Design review of a minibinder against trehalose-6-phosphate hydrolase

The starting design is a helical minibinder of 72 residues that lays its first helix across trehalose-6-phosphate hydrolase from Lactobacillaceae, with support from a loop and its second helix. The target sequence may represent a single domain of the enzyme.

Target: MNDNFETINATAALADDNSVFYHYQKLIQLRHDLDLITTGHYELIDPADDQVYAYKRIGDDQELLIINNFTDQYLERDYPVPADAQLLISNYQDDLGLKLRPYEAKTYLYNR

Starting design: DNENEELKEYAAELHFQFPILFGSHFQNNPPSPETRSRFRKILRLLESLIRRPRVNKEDVEEVYKMFMSLLQ

In silico complex, binder last:
Amino acid sequence: MNDNFETINATAALADDNSVFYHYQKLIQLRHDLDLITTGHYELIDPADDQVYAYKRIGDDQELLIINNFTDQYLERDYPVPADAQLLISNYQDDLGLKLRPYEAKTYLYNR
Amino acid sequence: DNENEELKEYAAELHFQFPILFGSHFQNNPPSPETRSRFRKILRLLESLIRRPRVNKEDVEEVYKMFMSLLQ
């Protein structure tokens, strides 16, 4: 409880950007609803990739696939995303799959 | 032990949150190469903290402050 006090204050500082503030609220809700985000086993995908940072959080029944395009370029990757994957959060309004837009950061949830 | 595990979970939470926040802030106004480089260092620091057997509060707070400075 008290250990989150500075995070709450940072939320107020981020409120000046509606897009950032919206995503921060959504992230808080996701963390509240899904322990996998912090407790799942971490596995880095393609460690040599210096443009796209992708990793998994692996739980007993489900996995998260987190994909981040850390460039201002349009990129395409071929990570295996299961057909039943659910897009949990993205900084873009729509989902173009593995056609990644500048600084696109998104998370898929799926059953193992 | 309890404090250590809570700090590692918080670091994992930041590691998850920061790319979404960074992308939201910069997707229509790209960061400078220096800001991009600093962000990558921040993520590597968080990954390192998550993997350590033991982590202290000051390290996590420093990483948090480093990230917040990128958004200003």

All structures and binding changes described here are computed predictions, not laboratory observations.

In the binder's first helix, F16 rests among target L27, I37, I66 and T107, and I20 meets target H23, L27, I89 and A105. Binder H15 hydrogen-bonds to target Y53 and Y55, while binder E9 and E13 form salt bridges with target R31. Further along, binder S24 hydrogen-bonds to target H23, and binder G23 and Q27 to target N91. The second helix brings F39 and L43 against target F70. Each mutant is made from and compared with the template, meaning the best design so far.

1. P19→F ranks worse than the starting design. The proline, in the binder's first helix, lies against target N68 and F70. Phenylalanine keeps N68 but leaves F70 for the target's strand residues Y53, Y55 and I66. The pose shifts, and binder R40 loses its close fit against target D50, which suggests that the ring is accommodated only by displacing the binder.

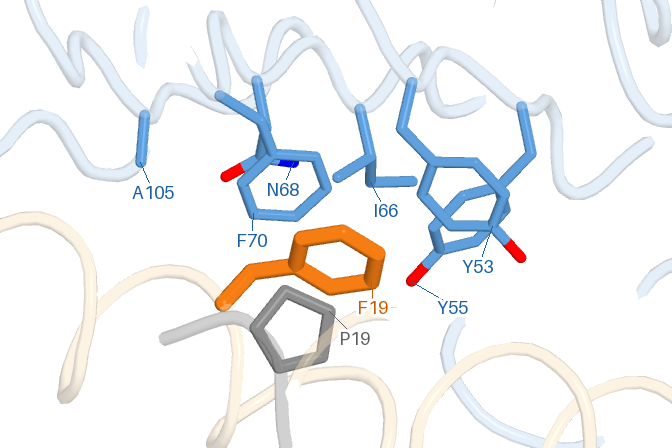
Binder P19→F beside target Y53, Y55, I66, N68 and F70, with the old side chain in gray, the new one in orange and target residues in blue. Throughout, dashed lines are the polar contacts of just the one model drawn; the text counts only contacts that most of the models share.

2. Y10→F underperforms in silico. The first-helix tyrosine has no lasting contact with the target, whereas phenylalanine leans on target Y24 in a shifted pose. That added contact does not explain the decline, though the repositioning may contribute.

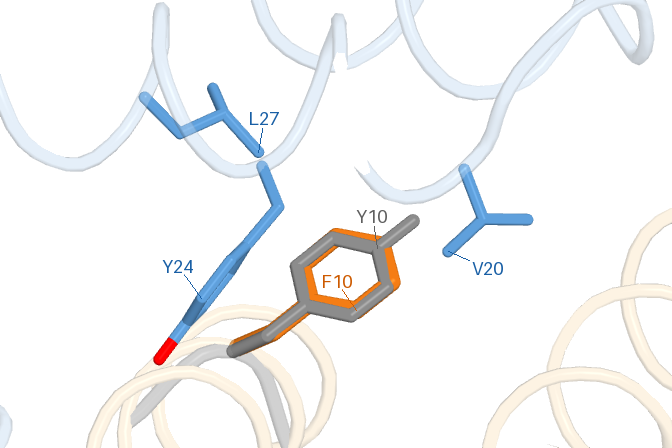
Binder Y10→F near target V20, Y24 and L27, with the old binder laid onto the new pose.

3. S24→D is predicted to destabilize the complex. Serine, late in the first helix, sits against target V20 and hydrogen-bonds to target H23. Aspartate gives up both and only grazes target N91. A larger, charged group seems a poor replacement for a small hydroxyl so close to the target's helix.

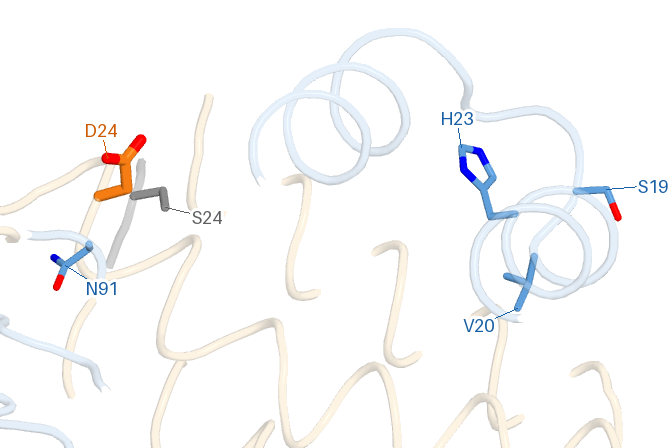
Binder S24→D with target S19, V20, H23 and N91.

4. A12→P + F26→L ranks far worse. Binder position 12 still touches target T38, and leucine at 26 reaches target Y103, where phenylalanine had no steady partner. However, the pose moves and binder Q27 loses its hydrogen bond to target N91. Proline lacks the amide hydrogen used in helical bonding and may distort the first helix, but the two substitutions' effects cannot be separated.

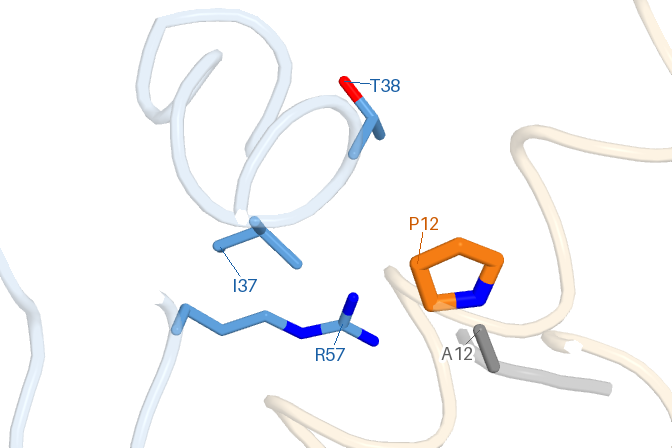
Binder A12→P with target I37, T38 and R57.

5. P31→I underperforms by a wide margin in silico. Like the proline in this binder loop, isoleucine lies against target Y103, and it adds a backbone hydrogen bond to that residue. Meanwhile, binder G23 and Q27 lose their hydrogen bonds to target N91. The bulky, branched residue may reshape the loop at the expense of the neighboring helix end.

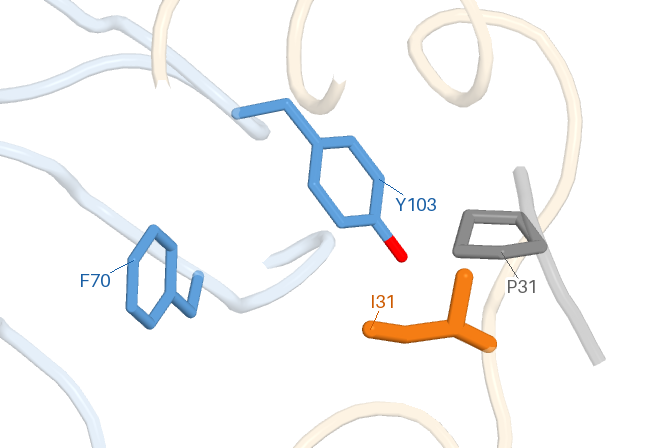
Binder P31→I beside target F70 and Y103.

6. S24→N is predicted to destabilize the complex severely. Asparagine loses the serine's contacts with target V20 and H23 and merely brushes target N91. The binder shifts, pulling its F16 and I20 off target L27, while its K57 and E61 meet target F21. Since the neutral amide also fares badly, the trouble at position 24 is probably size or shape more than charge.

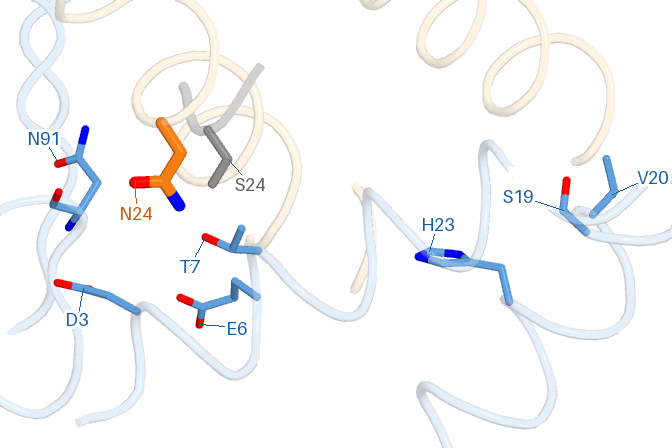
Binder S24→N with target residues including S19, V20, H23 and N91.

7. H15→L ranks worse, so the starting design remains the template. Leucine preserves this first-helix position's contact with the target's strand residues Y53 and Y55, but cannot make the histidine's hydrogen bonds to them. These tyrosines appear to favor a partner that offers polar atoms as well as a surface to rest against.

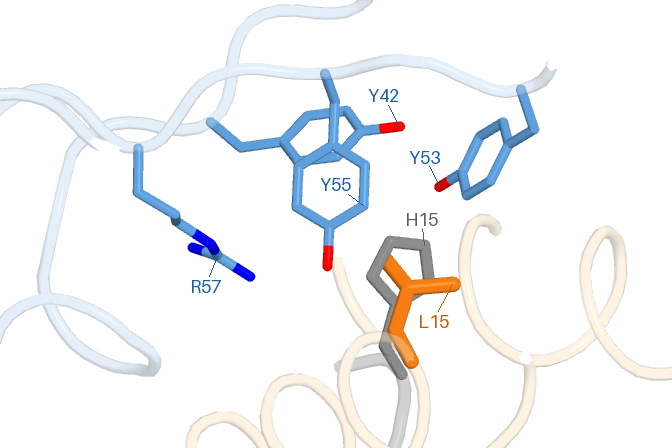
Binder H15→L among target Y42, Y53, Y55 and R57.

8. G23→N outperforms the starting design in silico and becomes the template. Glycine offers only a backbone hydrogen bond to target N91. Asparagine reaches from the first helix to hydrogen-bond with the backbone of target N69, Y103 and E104, and nestles against target F70, Y103 and A105. An amide can both donate and accept hydrogen bonds, which likely suits this cluster of backbone groups. The gain comes despite losses elsewhere, including the bond from binder H15 to target Y55.

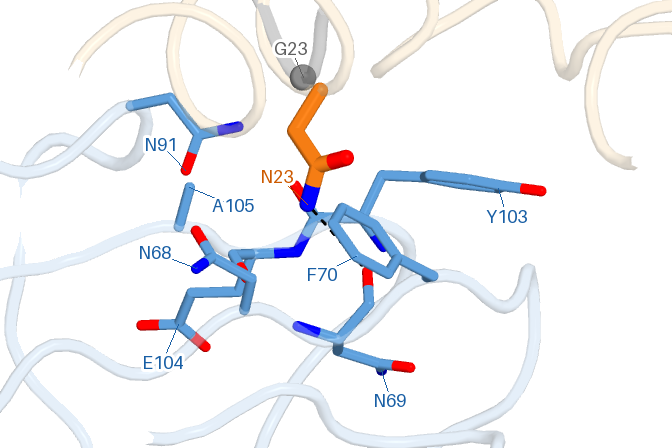
Binder G23→N with target N69, F70, N91, Y103, E104 and A105.

9. Q17→V + P19→V ranks about level with the template and is not kept. In the first helix, valine at 17 retains target L27 but drops the glutamine's contact with target Y24. Valine at 19 keeps target N68 and F70 and adds Y53. A compact side chain seems acceptable at 19, although the two substitutions could be offsetting each other.

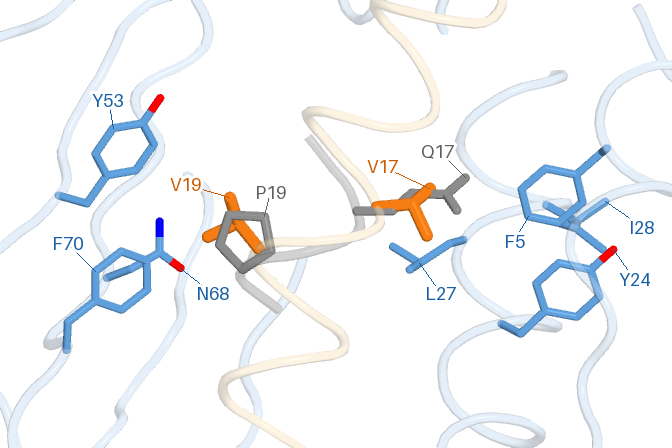
Binder Q17→V + P19→V with target Y24, L27, Y53, N68 and F70.

10. R51→Y is predicted to destabilize the complex. Arginine, in the second helix, only skims target Y42, while tyrosine settles against it. Nearby, binder E47 no longer lies against target Y53. That loss or the removal of a positive charge may matter, but the contacts give no clear explanation.

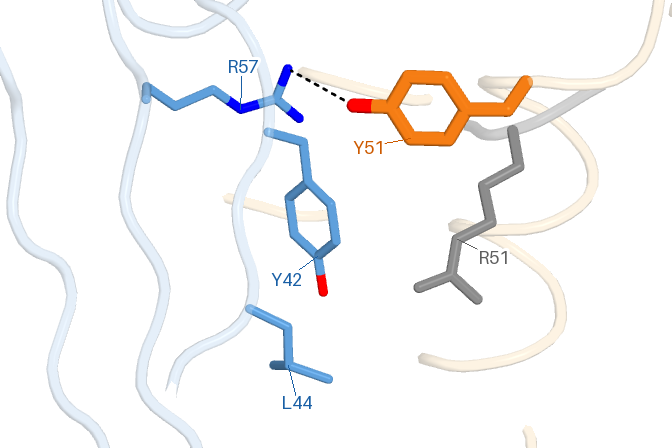
Binder R51→Y near target Y42, L44 and R57.

11. L21→I + F39→D underperforms the template in silico. In the first helix, isoleucine holds target L27 but lets go of target V20. In the second, aspartate abandons the phenylalanine's contact with target F70 and finds no regular partner. Binder N23 also loses its bond to the backbone of target E104. Trading an aromatic ring for a charge beside F70 is a plausible cause, though neither substitution is tested alone.

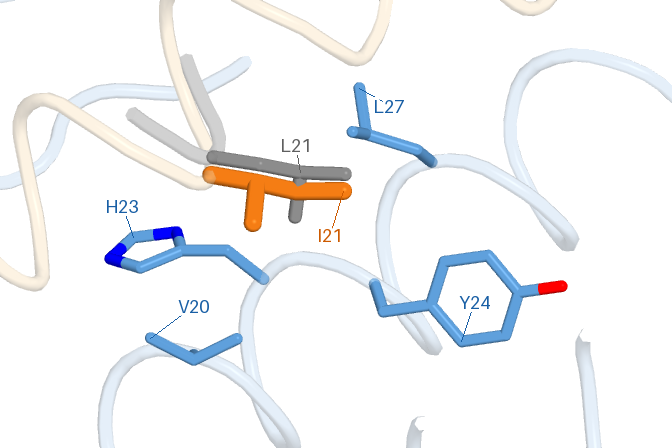
Binder L21→I with target V20, H23, Y24 and L27.

12. P31→A + L49→A leaves predicted stability essentially unchanged, and the template stays. Alanine in the loop exchanges the proline's nonpolar contact with target Y103 for a backbone hydrogen bond, while second-helix position 49 has no steady contact before or after. As the pose shifts, binder F22 gains target F70, and binder N23 loses both F70 and its bond to target E104. These changes may roughly cancel.

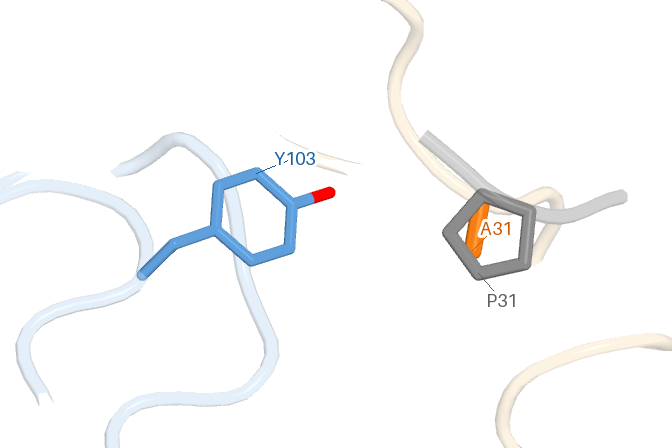
Binder P31→A beside target Y103.

13. P19→K + R36→N ranks far worse. Lysine keeps the proline's contacts with target N68 and F70 and extends to target Y53 and Y55, hydrogen-bonding to the latter. In the second helix, asparagine preserves the arginine's bond to the backbone of target F70. Confining a long, charged side chain among aromatic rings may be costly, but the substitution at 36 could share the blame.

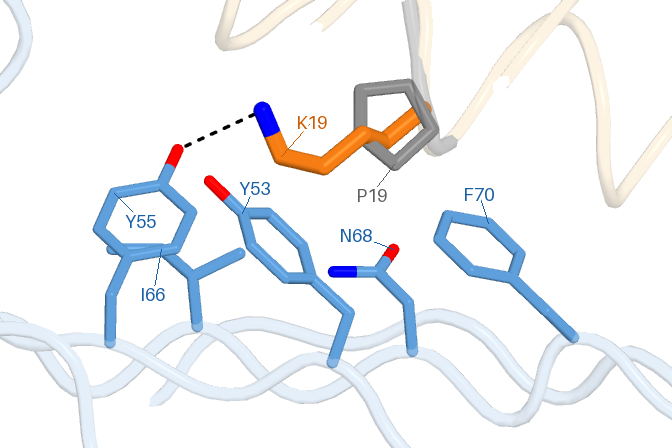
Binder P19→K among target Y53, Y55, I66, N68 and F70.

14. Q27→R performs on a par with the template in silico and is not carried forward. At the end of the first helix, arginine keeps the hydrogen bond to the backbone of target N91 and the contact with target Y92. It lacks the glutamine's further bond to N91, which therefore looks dispensable here.

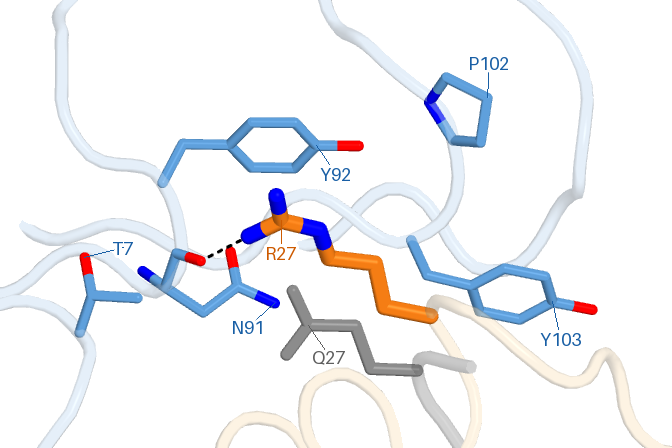
Binder Q27→R with target N91, Y92, P102 and Y103.

15. F16→H ranks about the same, leaving the template in place. Histidine stays against target I37 and I66, loses target L27 and forms a hydrogen bond with target T107. Elsewhere, binder Y10 gains target V20 and Y24, while binder Q17 loses target L27. This mostly nonpolar site seems to accept a polar ring, perhaps because the threonine gives it a partner.

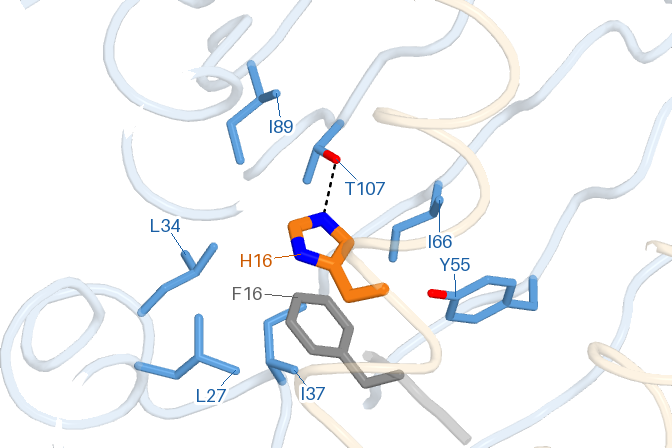
Binder F16→H among target L27, I37, I66, I89 and T107.

16. I20→F + F26→H is predicted to stabilize the complex and becomes the template. In the preceding template, binder I20 rests only on target L27. Phenylalanine spans target H23, L27, I89, S90, N91 and A105. Further along the first helix, histidine at 26 sits against target Y103, which the old ring hardly reached, while binder Q27 loses a hydrogen bond to target N91. Better filling of the space between the target's helix and strands is a reasonable explanation, but the credit belongs to the pair.

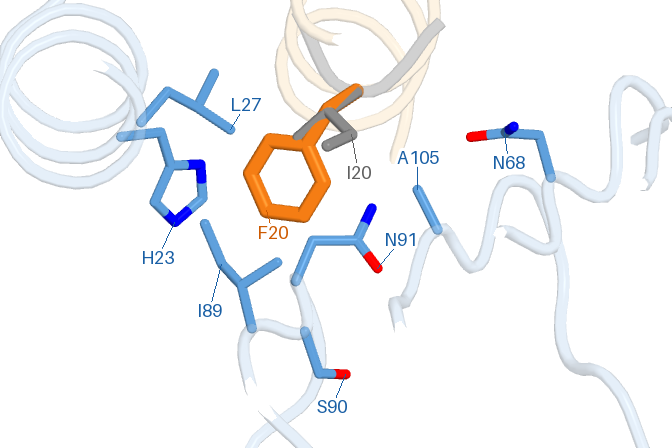
Binder I20→F with target H23, L27, I89, S90, N91 and A105.

17. Q27→R + K41→R makes no appreciable difference in silico and is not kept. Arginine at 27 again bonds to the backbone of target N91 and touches target Y92, though it no longer fits closely against N91. Neither lysine nor arginine at second-helix position 41 engages the target consistently.

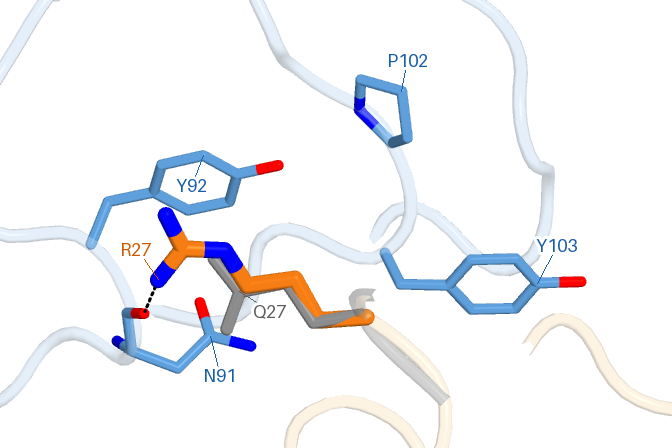
Binder Q27→R beside target N91, Y92, P102 and Y103.

The best design overall is mutant 16, which carries I20→F + G23→N + F26→H. It ranks far better than the starting design, and its interface is predicted with confidence.

Final design: DNENEELKEYAAELHFQFPFLFNSHHQNNPPSPETRSRFRKILRLLESLIRRPRVNKEDVEEVYKMFMSLLQ

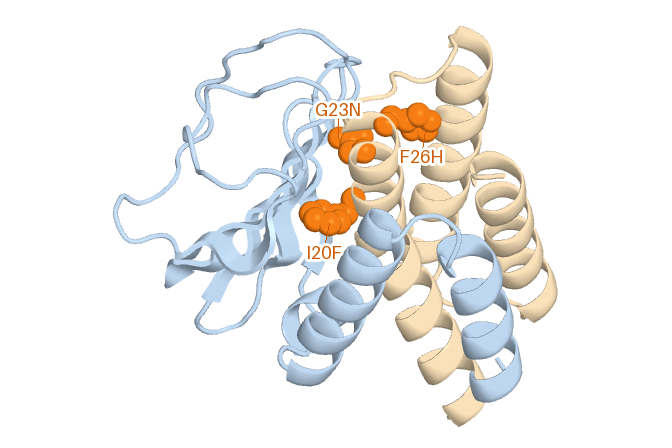
The whole final complex, with the target in pale blue, the binder in pale orange and the side chains that differ from the start as orange spheres.

Against this target, the predictions favor a first helix that combines aromatic bulk with well-placed hydrogen bonds. The clearest single gain is asparagine at binder position 23, facing the backbone of target N69, Y103 and E104. Phenylalanine at 20, between target L27 and I89, is favored together with histidine at 26, against target Y103. Binder position 15 prefers histidine to leucine beside target Y53 and Y55. Binder position 16 accepts phenylalanine or histidine, and 27 accepts glutamine or arginine. In the modelled complex, the second helix adds support through F39 and L43 at target F70, and through E47 at target Y42 and Y53.

Elsewhere on the binder, the predictions favor small residues: serine at 24, proline or possibly valine at 19, and proline or possibly alanine at 31. They disfavor aspartate or asparagine at 24, phenylalanine at 10 or 19, isoleucine at 31 and tyrosine at 51. Proline at 12, lysine at 19 and aspartate at 39 are also suspect, though each appears only alongside another substitution. Several lower-ranked mutants add a contact while disturbing others, so a new side chain is best judged by its predicted effect on the whole interface.